Engineering an antibody Fv against a DUF4326 domain-containing protein

The target was a DUF4326 domain-containing protein. Its binding site spanned several helices and the adjoining loops, where aromatic and aliphatic side chains lay among charged ones.

Target sequence: MPERIQRRRTKGWRMPEGAIYVGRPTKWGNPYALDIYRTDYPEYADQPGEWRRMATSDFHGLVTGRWDRFDDIPDYPRDAITELRGHDLVCWCPLDQPCHADVLLELANA

Starting Fv: VH: QVQLQQSGPGLVKPSGTLSLTCAVSGASISQLSGWSWVRQSPGRGLEWIGGIFLKNLAFYSPSLKSRVTMSVDQPKNQFSLHLTSVTAADTAVYYCARWGSGLDYWGQGTLVTVSS VL: DIQLTQSPSSLSVSVGDRVTITCRASQAIYRNLAWYQQKPGKAPKLLLYAADKLQSGVPSRFSGSGSGTDFTLTISSLQPEDFATYYCQHDGPFSFFGGGTKVEIK

A model of the two together, with the target as the first chain:
């Protein structure tokens, strides 16, 4: 089963063979930057990970066509998501927090 | 055709746990839609309780967050609501809904009464 | 938390009237607003999403407008089946409903 892998800055860490990096600035990156939630939900500033959870939820809505939240968000390459099928996906997000890569894993391998 | 069918008890004792289940047909619950619960007290407006995306990504109304959980049973194609420590203020009609572009499919509603 | 204020809380109108209901958000919510119709004893029905997009099967006499904080639902010529309560909803990671607007026969 394809899985999410956390990219690390530690000495010796290397991208696993066949894995695809899906963070910014690749076309797979989550366009919902955390600054959006700092503006829209400032009351959650002291709740670790909550803005990341919100950004993941909005990403889910974007790639499933559930909503159009912002006029200036670039078109996401939904049709190309099948290119990710069967690949482990790499991003910086801690594994104990939600990440847009979790959404991509579900959509690509459905 | 997506259809949502609710089940669960209509009477709950104070301090008990309200538990409702929503069975989904016409779509897989593993689809990338969200799933939501909404309630409406008699003669009152609609109150969003929460929504769940993926198995592990749930958001709950801040006023209910300490008492509410939602879960997905993918093999049974169902999602559930649990509300603990209920009082008379929790008496309401409870609706499940698919969270697509808005809440586009709704269950039939279940009146839950909290009474001794 | 986002608060949605609907105005008016009730309307007394006649068949054929143009009906306008407003929803004001306490902060900018862009276009993330939905409108619902609810008749007594029934689940709500989605009318519009993303402020102005008409849900499939909803008559074209229903329209929506607005972005940011000020939103409007319009029924261009009220029909007998349109007497109901109408709700706006902010559709974000957290969701909130307005207080409702009851549209009654005059």
């Amino acid at each position: 089963m394809p899985e999410r892998i956390q990219r690390r800055r530690t000495k010796g860490w290397r991208m696993p063979e066949g894995a695809i990096y899906v963070g910014r600035p690749t076309k797979w990156g989550n366009p919902y930057a955390l600054d959006i939630y700092r503006t829209d939900y400032p009351e959650y500033a002291d709740q670790p990970g909550e803005w990341r959870r919100m950004a993941t939820s909005d990403f889910h809505g974007l790639v499933t066509g559930r909503w159009d939240r912002f006029d200036d968000i670039p078109d996401y390459p939904r049709d190309a998501i099948t290119e990710l099928r069967g690949h482990d996906l790499v991003c910086w997000c801690p594994l104990d927090q939600p990440c847009h890569a979790d959404v991509l894993l579900e959509l690509a391998n459905a | 055709q997506v259809q949502l069918q609710q089940s669960g008890p209509g009477l709950v004792k104070p301090s008990g746990t309200l538990s409702l289940t929503c069975a989904v047909s016409g779509a897989s619950i593993s689809q990338l839609s969200g799933w939501s619960w909404v309630r409406q007290s008699p003669g009152r407006g609609l109150e969003w309780i929460g929504g769940i995306f993926l198995k592990n990504l749930a958001f709950y109304s801040p006023s209910l967050k300490s008492r509410v959980t939602m879960s997905v049973d993918q093999p049974k194609n169902q999602f559930s609501l649990h509300l603990t420590s209920v009082t008379a203020a929790d008496t309401a009609v409870y609706y499940c809904a698919r969270w697509g572009s808005g809440l586009d499919y709704w269950g039939q509603g279940t009146l839950v009464t909290v009474s001794s | 938390d986002i608060q949605l204020t609907q105005s008016p809380s009730s309307l007394s109108v006649s068949v054929g009237d143009r009906v306008t209901i407003t929803c004001r958000a306490s902060q900018a919510i862009y276009r993330n607003l939905a409108w619902y119709q609810q008749k007594p004893g029934k689940a709500p029905k989605l009318l519009l999403y993303a402020a102005d997009k008409l849900q499939s099967g909803v008559p074209s006499r229903f329209s929506g407008s607005g972005s940011g904080t000020d939103f409007t639902l319009t029924i261009s010529s009220l029909q007998p089946e349109d007497f109901a309560t109408y709700y706006c909803q902010h559709d974000g990671p957290f969701s909130f409903f307005g207080g409702g607007t009851k549209v009654e026969i005059k």

Numbering is sequential along each chain. Antibody residues carry the prefix VH or VL, and all others belong to the target. Every structure and binding effect described here was computed and would need to be confirmed by experiment.

Step 1 introduced VL P93D into the starting design, replacing a CDR-L3 proline that rested against Y41, M54 and R69. Put simply, the mutation was predicted to make the antibody stick far less tightly. No reliable bound arrangement emerged, perhaps because a carboxylate was costly to bury near M54 and the acidic D58. The starting design remained the current lead.

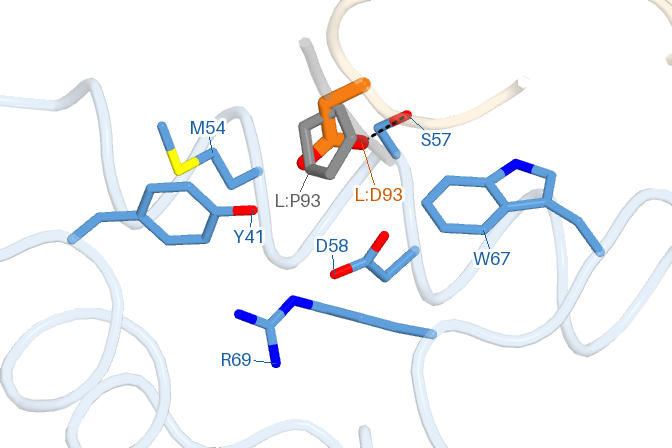
VL P93D is shown near Y41, M54 and R69, with the old side chain gray, the new one orange and target residues blue. Throughout, dashed lines are the polar contacts of just the one model drawn; the text counts only contacts that most of the models share.

Step 2 tested VH L57T, at a CDR-H2 leucine that lay against R53, T56, S57 and P98. Relative to the current lead, the mutation seemed to strongly disfavor complex formation in the model. Threonine only grazed R53, and VH F53 lost its contact with R66. The shorter, more polar side chain probably could not cover this patch, and leucine was kept.

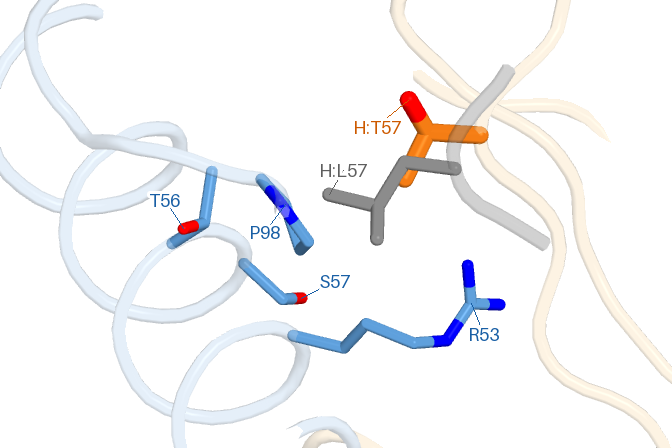
VH L57T is shown with target residues R53, T56, S57 and P98.

Step 3 combined VH F59H/VL R31N. The phenylalanine had covered R53, M54 and S57, whereas the arginine had only brushed D71. The variant was predicted to bind much worse and was discarded. It could not be placed on the target with confidence. Losing a nonpolar ring was a plausible cause, but neither mutation was tested alone.

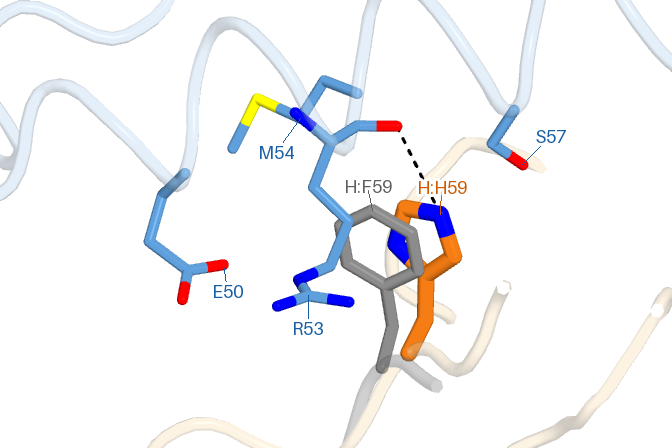
VH F59H is shown with target residues E50, R53, M54 and S57.

Step 4 made VH F53L, at a CDR-H2 phenylalanine touching S57, H60 and R66. The substitution enhanced predicted affinity and entered the current lead. Leucine retained S57 and H60, while VH W99 took up contact with R66 and VH L57 drew away from S57. A smaller hydrophobic residue may have fitted the helix better and let R66 settle against CDR-H3.

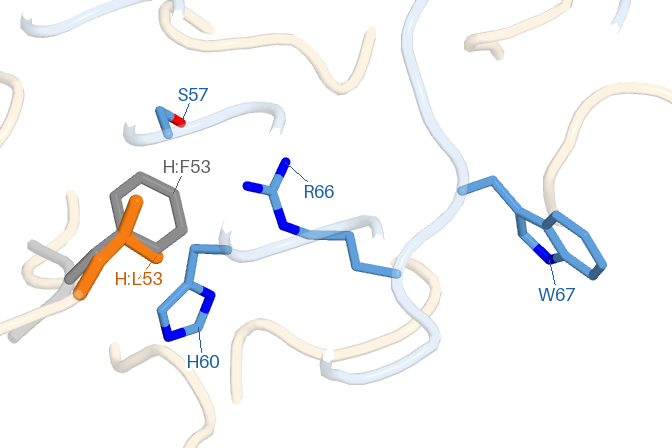
VH F53L is shown with target residues S57, H60, R66 and W67.

Step 5 paired VH L32E/G100D. The CDR-H1 leucine had nestled against H60, T64, E106 and L107, and the CDR-H3 glycine had grazed R66. In short, the antibody was expected to stick less tightly, so the pair was dropped. Both acids made only glancing contacts. VH L54 gained V103 and E106, but the contacts of VH L57 with P98 and VH W99 with R66 disappeared, as did the hydrogen bond from VH S101 to the G65 backbone. This step alone could not divide the blame.

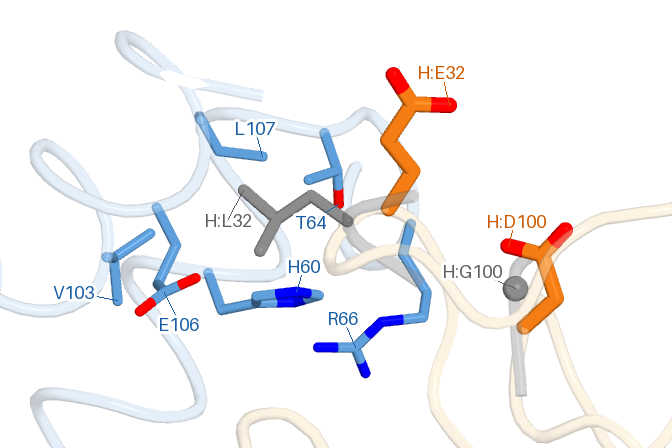
VH L32E/G100D is shown with target residues H60, T64, R66, E106 and L107.

Step 6 isolated VH G100D, at the glycine bordering R66. Compared with the current lead, it appeared to disfavor the modelled complex and was rejected. Aspartate scarcely touched R66 and formed no salt bridge. The contacts did not explain the loss, although the loop may have needed glycine's small size or backbone freedom.

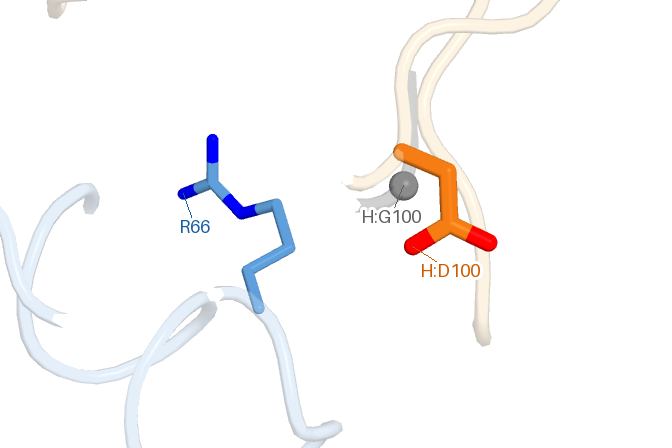
VH G100D is shown beside target residue R66.

Step 7 tried VL P93Q, where the proline now lay against M54 and S57. The variant was predicted to bind about as well, and proline stayed. Glutamine contacted Y41 and M54 and hydrogen-bonded to S57, D58 and the M54 backbone. VH L57 regained S57, while VH W99 lost R66. The new bonds may only have repaid the cost of stripping water from the polar groups.

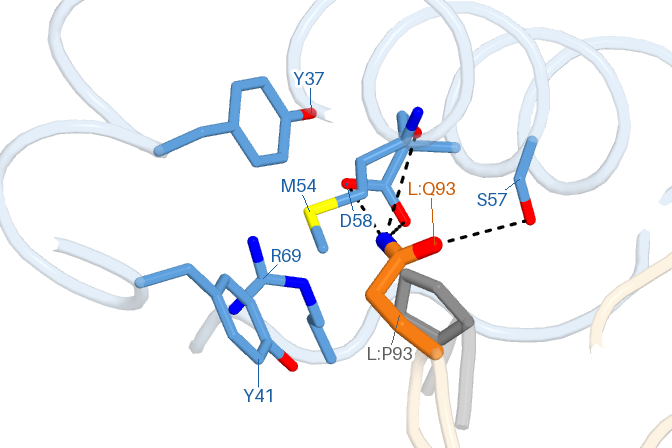
VL P93Q is shown with target residues Y41, M54, S57 and D58.

Step 8 introduced VH W99E, replacing the CDR-H3 tryptophan that leaned on R66. The substitution was neutral with respect to computed affinity and was not retained. Glutamate kept that contact and added a salt bridge to R66, and VH L57 regained S57. An ion pair apparently served about as well as an aromatic ring beside this arginine.

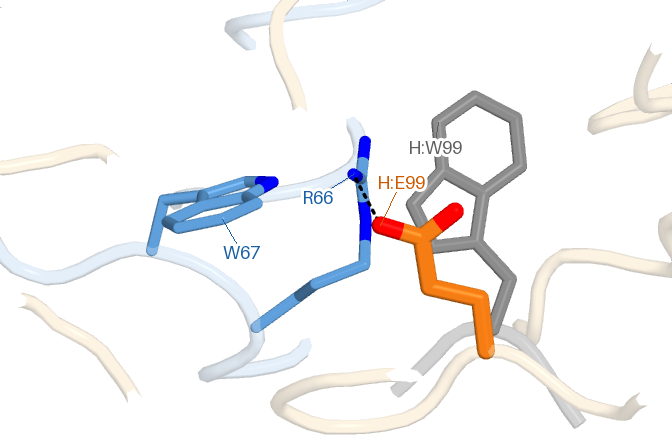
VH W99E is shown with target residues R66 and W67.

Step 9 examined VH L32N, at the leucine spanning H60, T64, E106 and L107. Put simply, the antibody was predicted to stick much as before, and the current lead stood. Asparagine kept only T64, and the links from VH W99 to R66 and VH S101 to G65 were lost. VH L54, however, gained V103 and E106, which may have compensated.

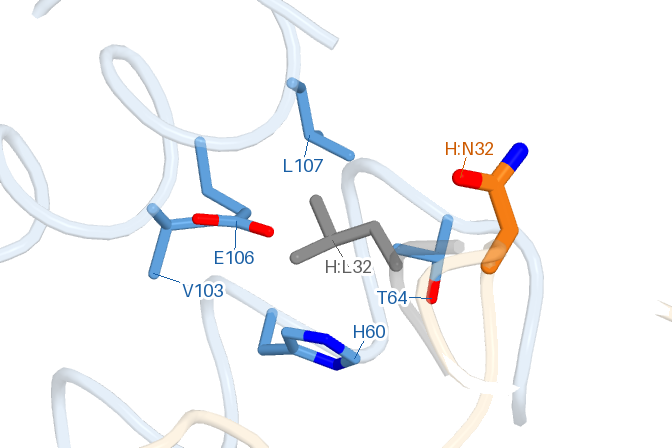
VH L32N is shown with target residues H60, T64, V103, E106 and L107.

Step 10 joined VL R31H/K53Y. The CDR-L1 arginine had lightly touched R69 and D71, and the CDR-L2 lysine had no steady partner. Relative to the current lead, the pair was computed to disfavor complex formation and was set aside. Histidine brushed F70 and tyrosine met R69, but VL Y30 lost its hydrogen bond to D40 and its contact with F70, and VL N32 lost R69. Disturbance of CDR-L1, by either mutation, probably outweighed the new contacts.

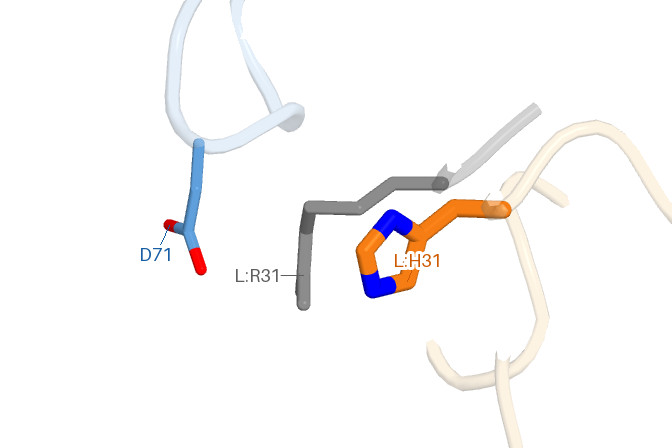
VL R31H is shown beside target residue D71.

Step 11 combined VH K55R/VL G92R, at CDR-H2 and CDR-L3 positions that had made no lasting target contact. The variant was predicted to bind better, and both mutations were carried forward. VL R92 formed salt bridges with D40 and D58, lay against D58 and W67, and hydrogen-bonded to Y41 through its backbone, while VH R55 remained unengaged. Elsewhere, VH N56 gained a hydrogen bond to D102 and VH L57 regained S57, although VL Y30 lost F70 and VL N32 lost R69. A long cation between two acids was the likeliest explanation, but its effect was not isolated.

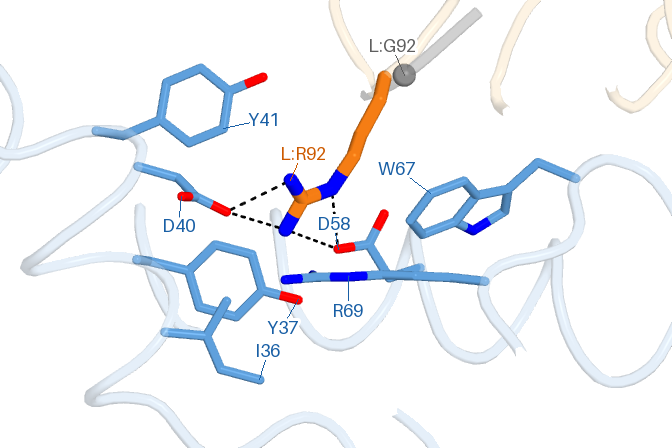
VL G92R is shown with target residues D40, Y41, D58 and W67.

Step 12 made VL Y49P, at a framework tyrosine with no stable target contact. The substitution was neutral for predicted affinity and was not adopted. Proline did not engage the target either, suggesting that this position contributed little to the interface.

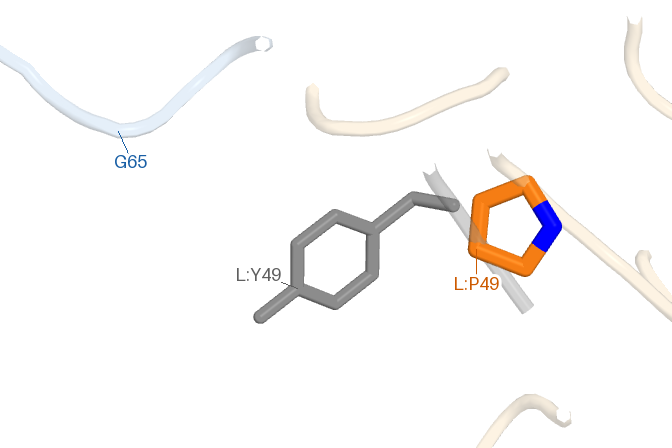
VL Y49P is shown with target residue G65.

Step 13 tested VH G100A/G102A in CDR-H3, where the first glycine skimmed R66 and the second had no regular partner. In plain terms, the antibody was expected to stick far less tightly, so both glycines stayed. Their own contacts were unchanged by the alanines, but VH N56 lost its bond to D102 and VH L57 lost S57. The added methyl groups may have strained the loop and shifted the antibody, though the local contacts did not account for so large an effect.

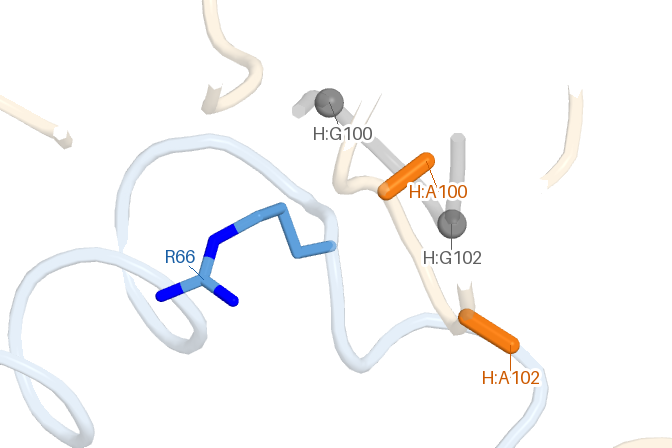
VH G100A/G102A is shown beside target residue R66.

Step 14 returned to VL P93Q, with the proline now touching Y41 and M54 next to VL R92. Relative to the current lead, the mutation seemed to favor the modelled complex, and it was kept. Glutamine held the same two partners. VH L32 and VH L54 gained V103 and VL A50 gained W67, while VL R92 lost its backbone bond to Y41. Because this mutation had been neutral earlier, its benefit apparently depended on the mutations of step 11, perhaps through a small change in how the whole Fv sat.

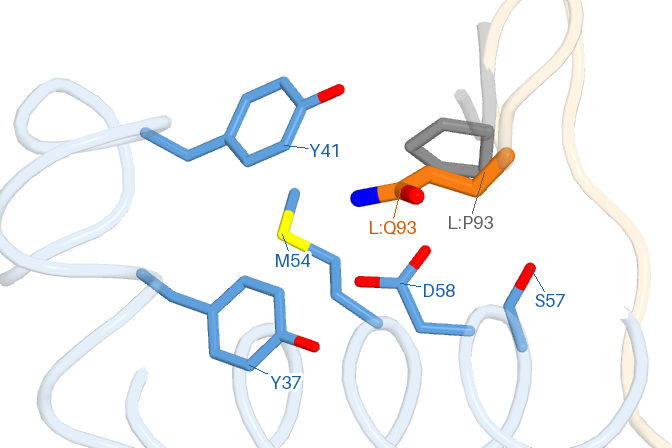
VL P93Q is shown with target residues Y37, Y41, M54 and D58.

Step 15 paired VH G100D/G102N, at glycines that both now grazed R66. The variant was predicted to bind worse and was discarded. Aspartate still hardly reached R66, and asparagine had no steady contact. VL Q93 gained hydrogen bonds to D58 and the M54 backbone, but VH L32 lost H60 and V103, and VH S101 lost its bond to G65. Again, CDR-H3 seemed to accommodate added side chains poorly.

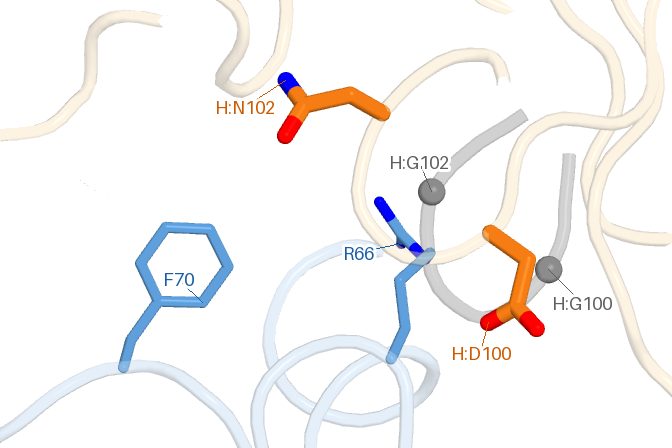
VH G100D/G102N is shown with target residues R66 and F70.

Step 16 introduced VH S101Q, at the CDR-H3 serine that hydrogen-bonded to the G65 backbone. The substitution left computed affinity about the same, and serine was retained. Glutamine preserved the bond and rested against G65 and R66, but VH L32 and VH L54 both lost V103. The gains and losses probably cancelled.

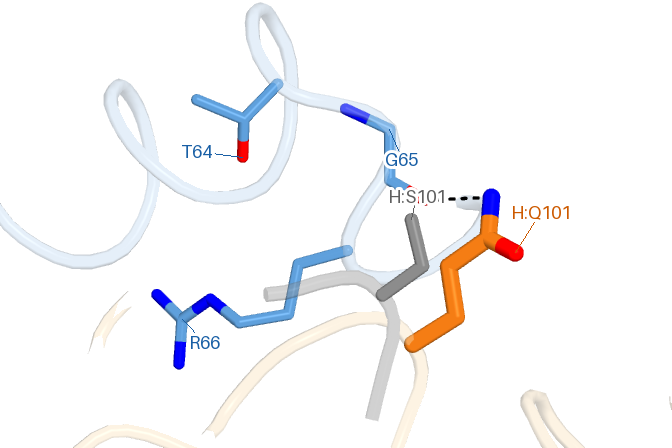
VH S101Q is shown with target residues T64, G65 and R66.

The best design was therefore the lead from step 14, carrying VH F53L/K55R and VL G92R/P93Q. It was predicted to bind far better than the starting Fv, and its interface was modelled with confidence.

Final Fv: VH: QVQLQQSGPGLVKPSGTLSLTCAVSGASISQLSGWSWVRQSPGRGLEWIGGILLRNLAFYSPSLKSRVTMSVDQPKNQFSLHLTSVTAADTAVYYCARWGSGLDYWGQGTLVTVSS VL: DIQLTQSPSSLSVSVGDRVTITCRASQAIYRNLAWYQQKPGKAPKLLLYAADKLQSGVPSRFSGSGSGTDFTLTISSLQPEDFATYYCQHDRQFSFFGGGTKVEIK

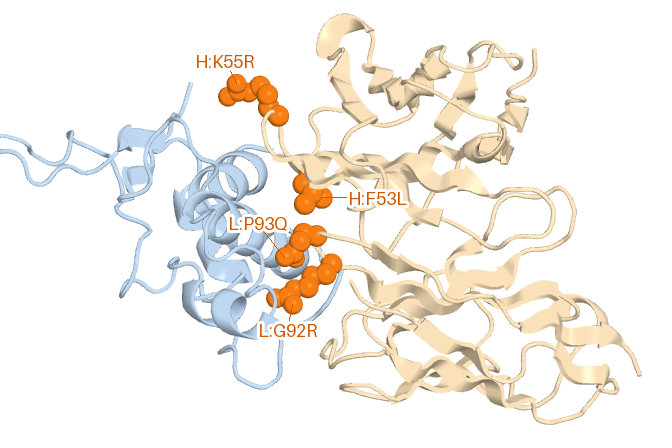
The whole final complex is shown with the target pale blue, the antibody pale orange and the mutated side chains as orange spheres.

Taken together, the predictions favored hydrophobic coverage of the target helix from R53 to H60, with leucines at VH 53 and VH 57 and probably phenylalanine at VH 59. In CDR-L3 they favored an arginine at VL 92 bridging D40 and D58, though it was tested only alongside VH K55R, and in that setting an uncharged glutamine at VL 93 against Y41 and M54. Near G65 and R66 they favored glycine at VH 100 and possibly VH 102, while accepting tryptophan or glutamate at VH 99 and serine or glutamine at VH 101. VH 32 accepted leucine or asparagine.

The predictions argued against aspartate at VL 93 or VH 100, a short polar residue at VH 57, replacing both CDR-H3 glycines, and changes that pulled VL Y30 away from D40. They also gave no assurance that an added hydrogen bond or salt bridge would help, so each had to be weighed against what the interface gave up for it.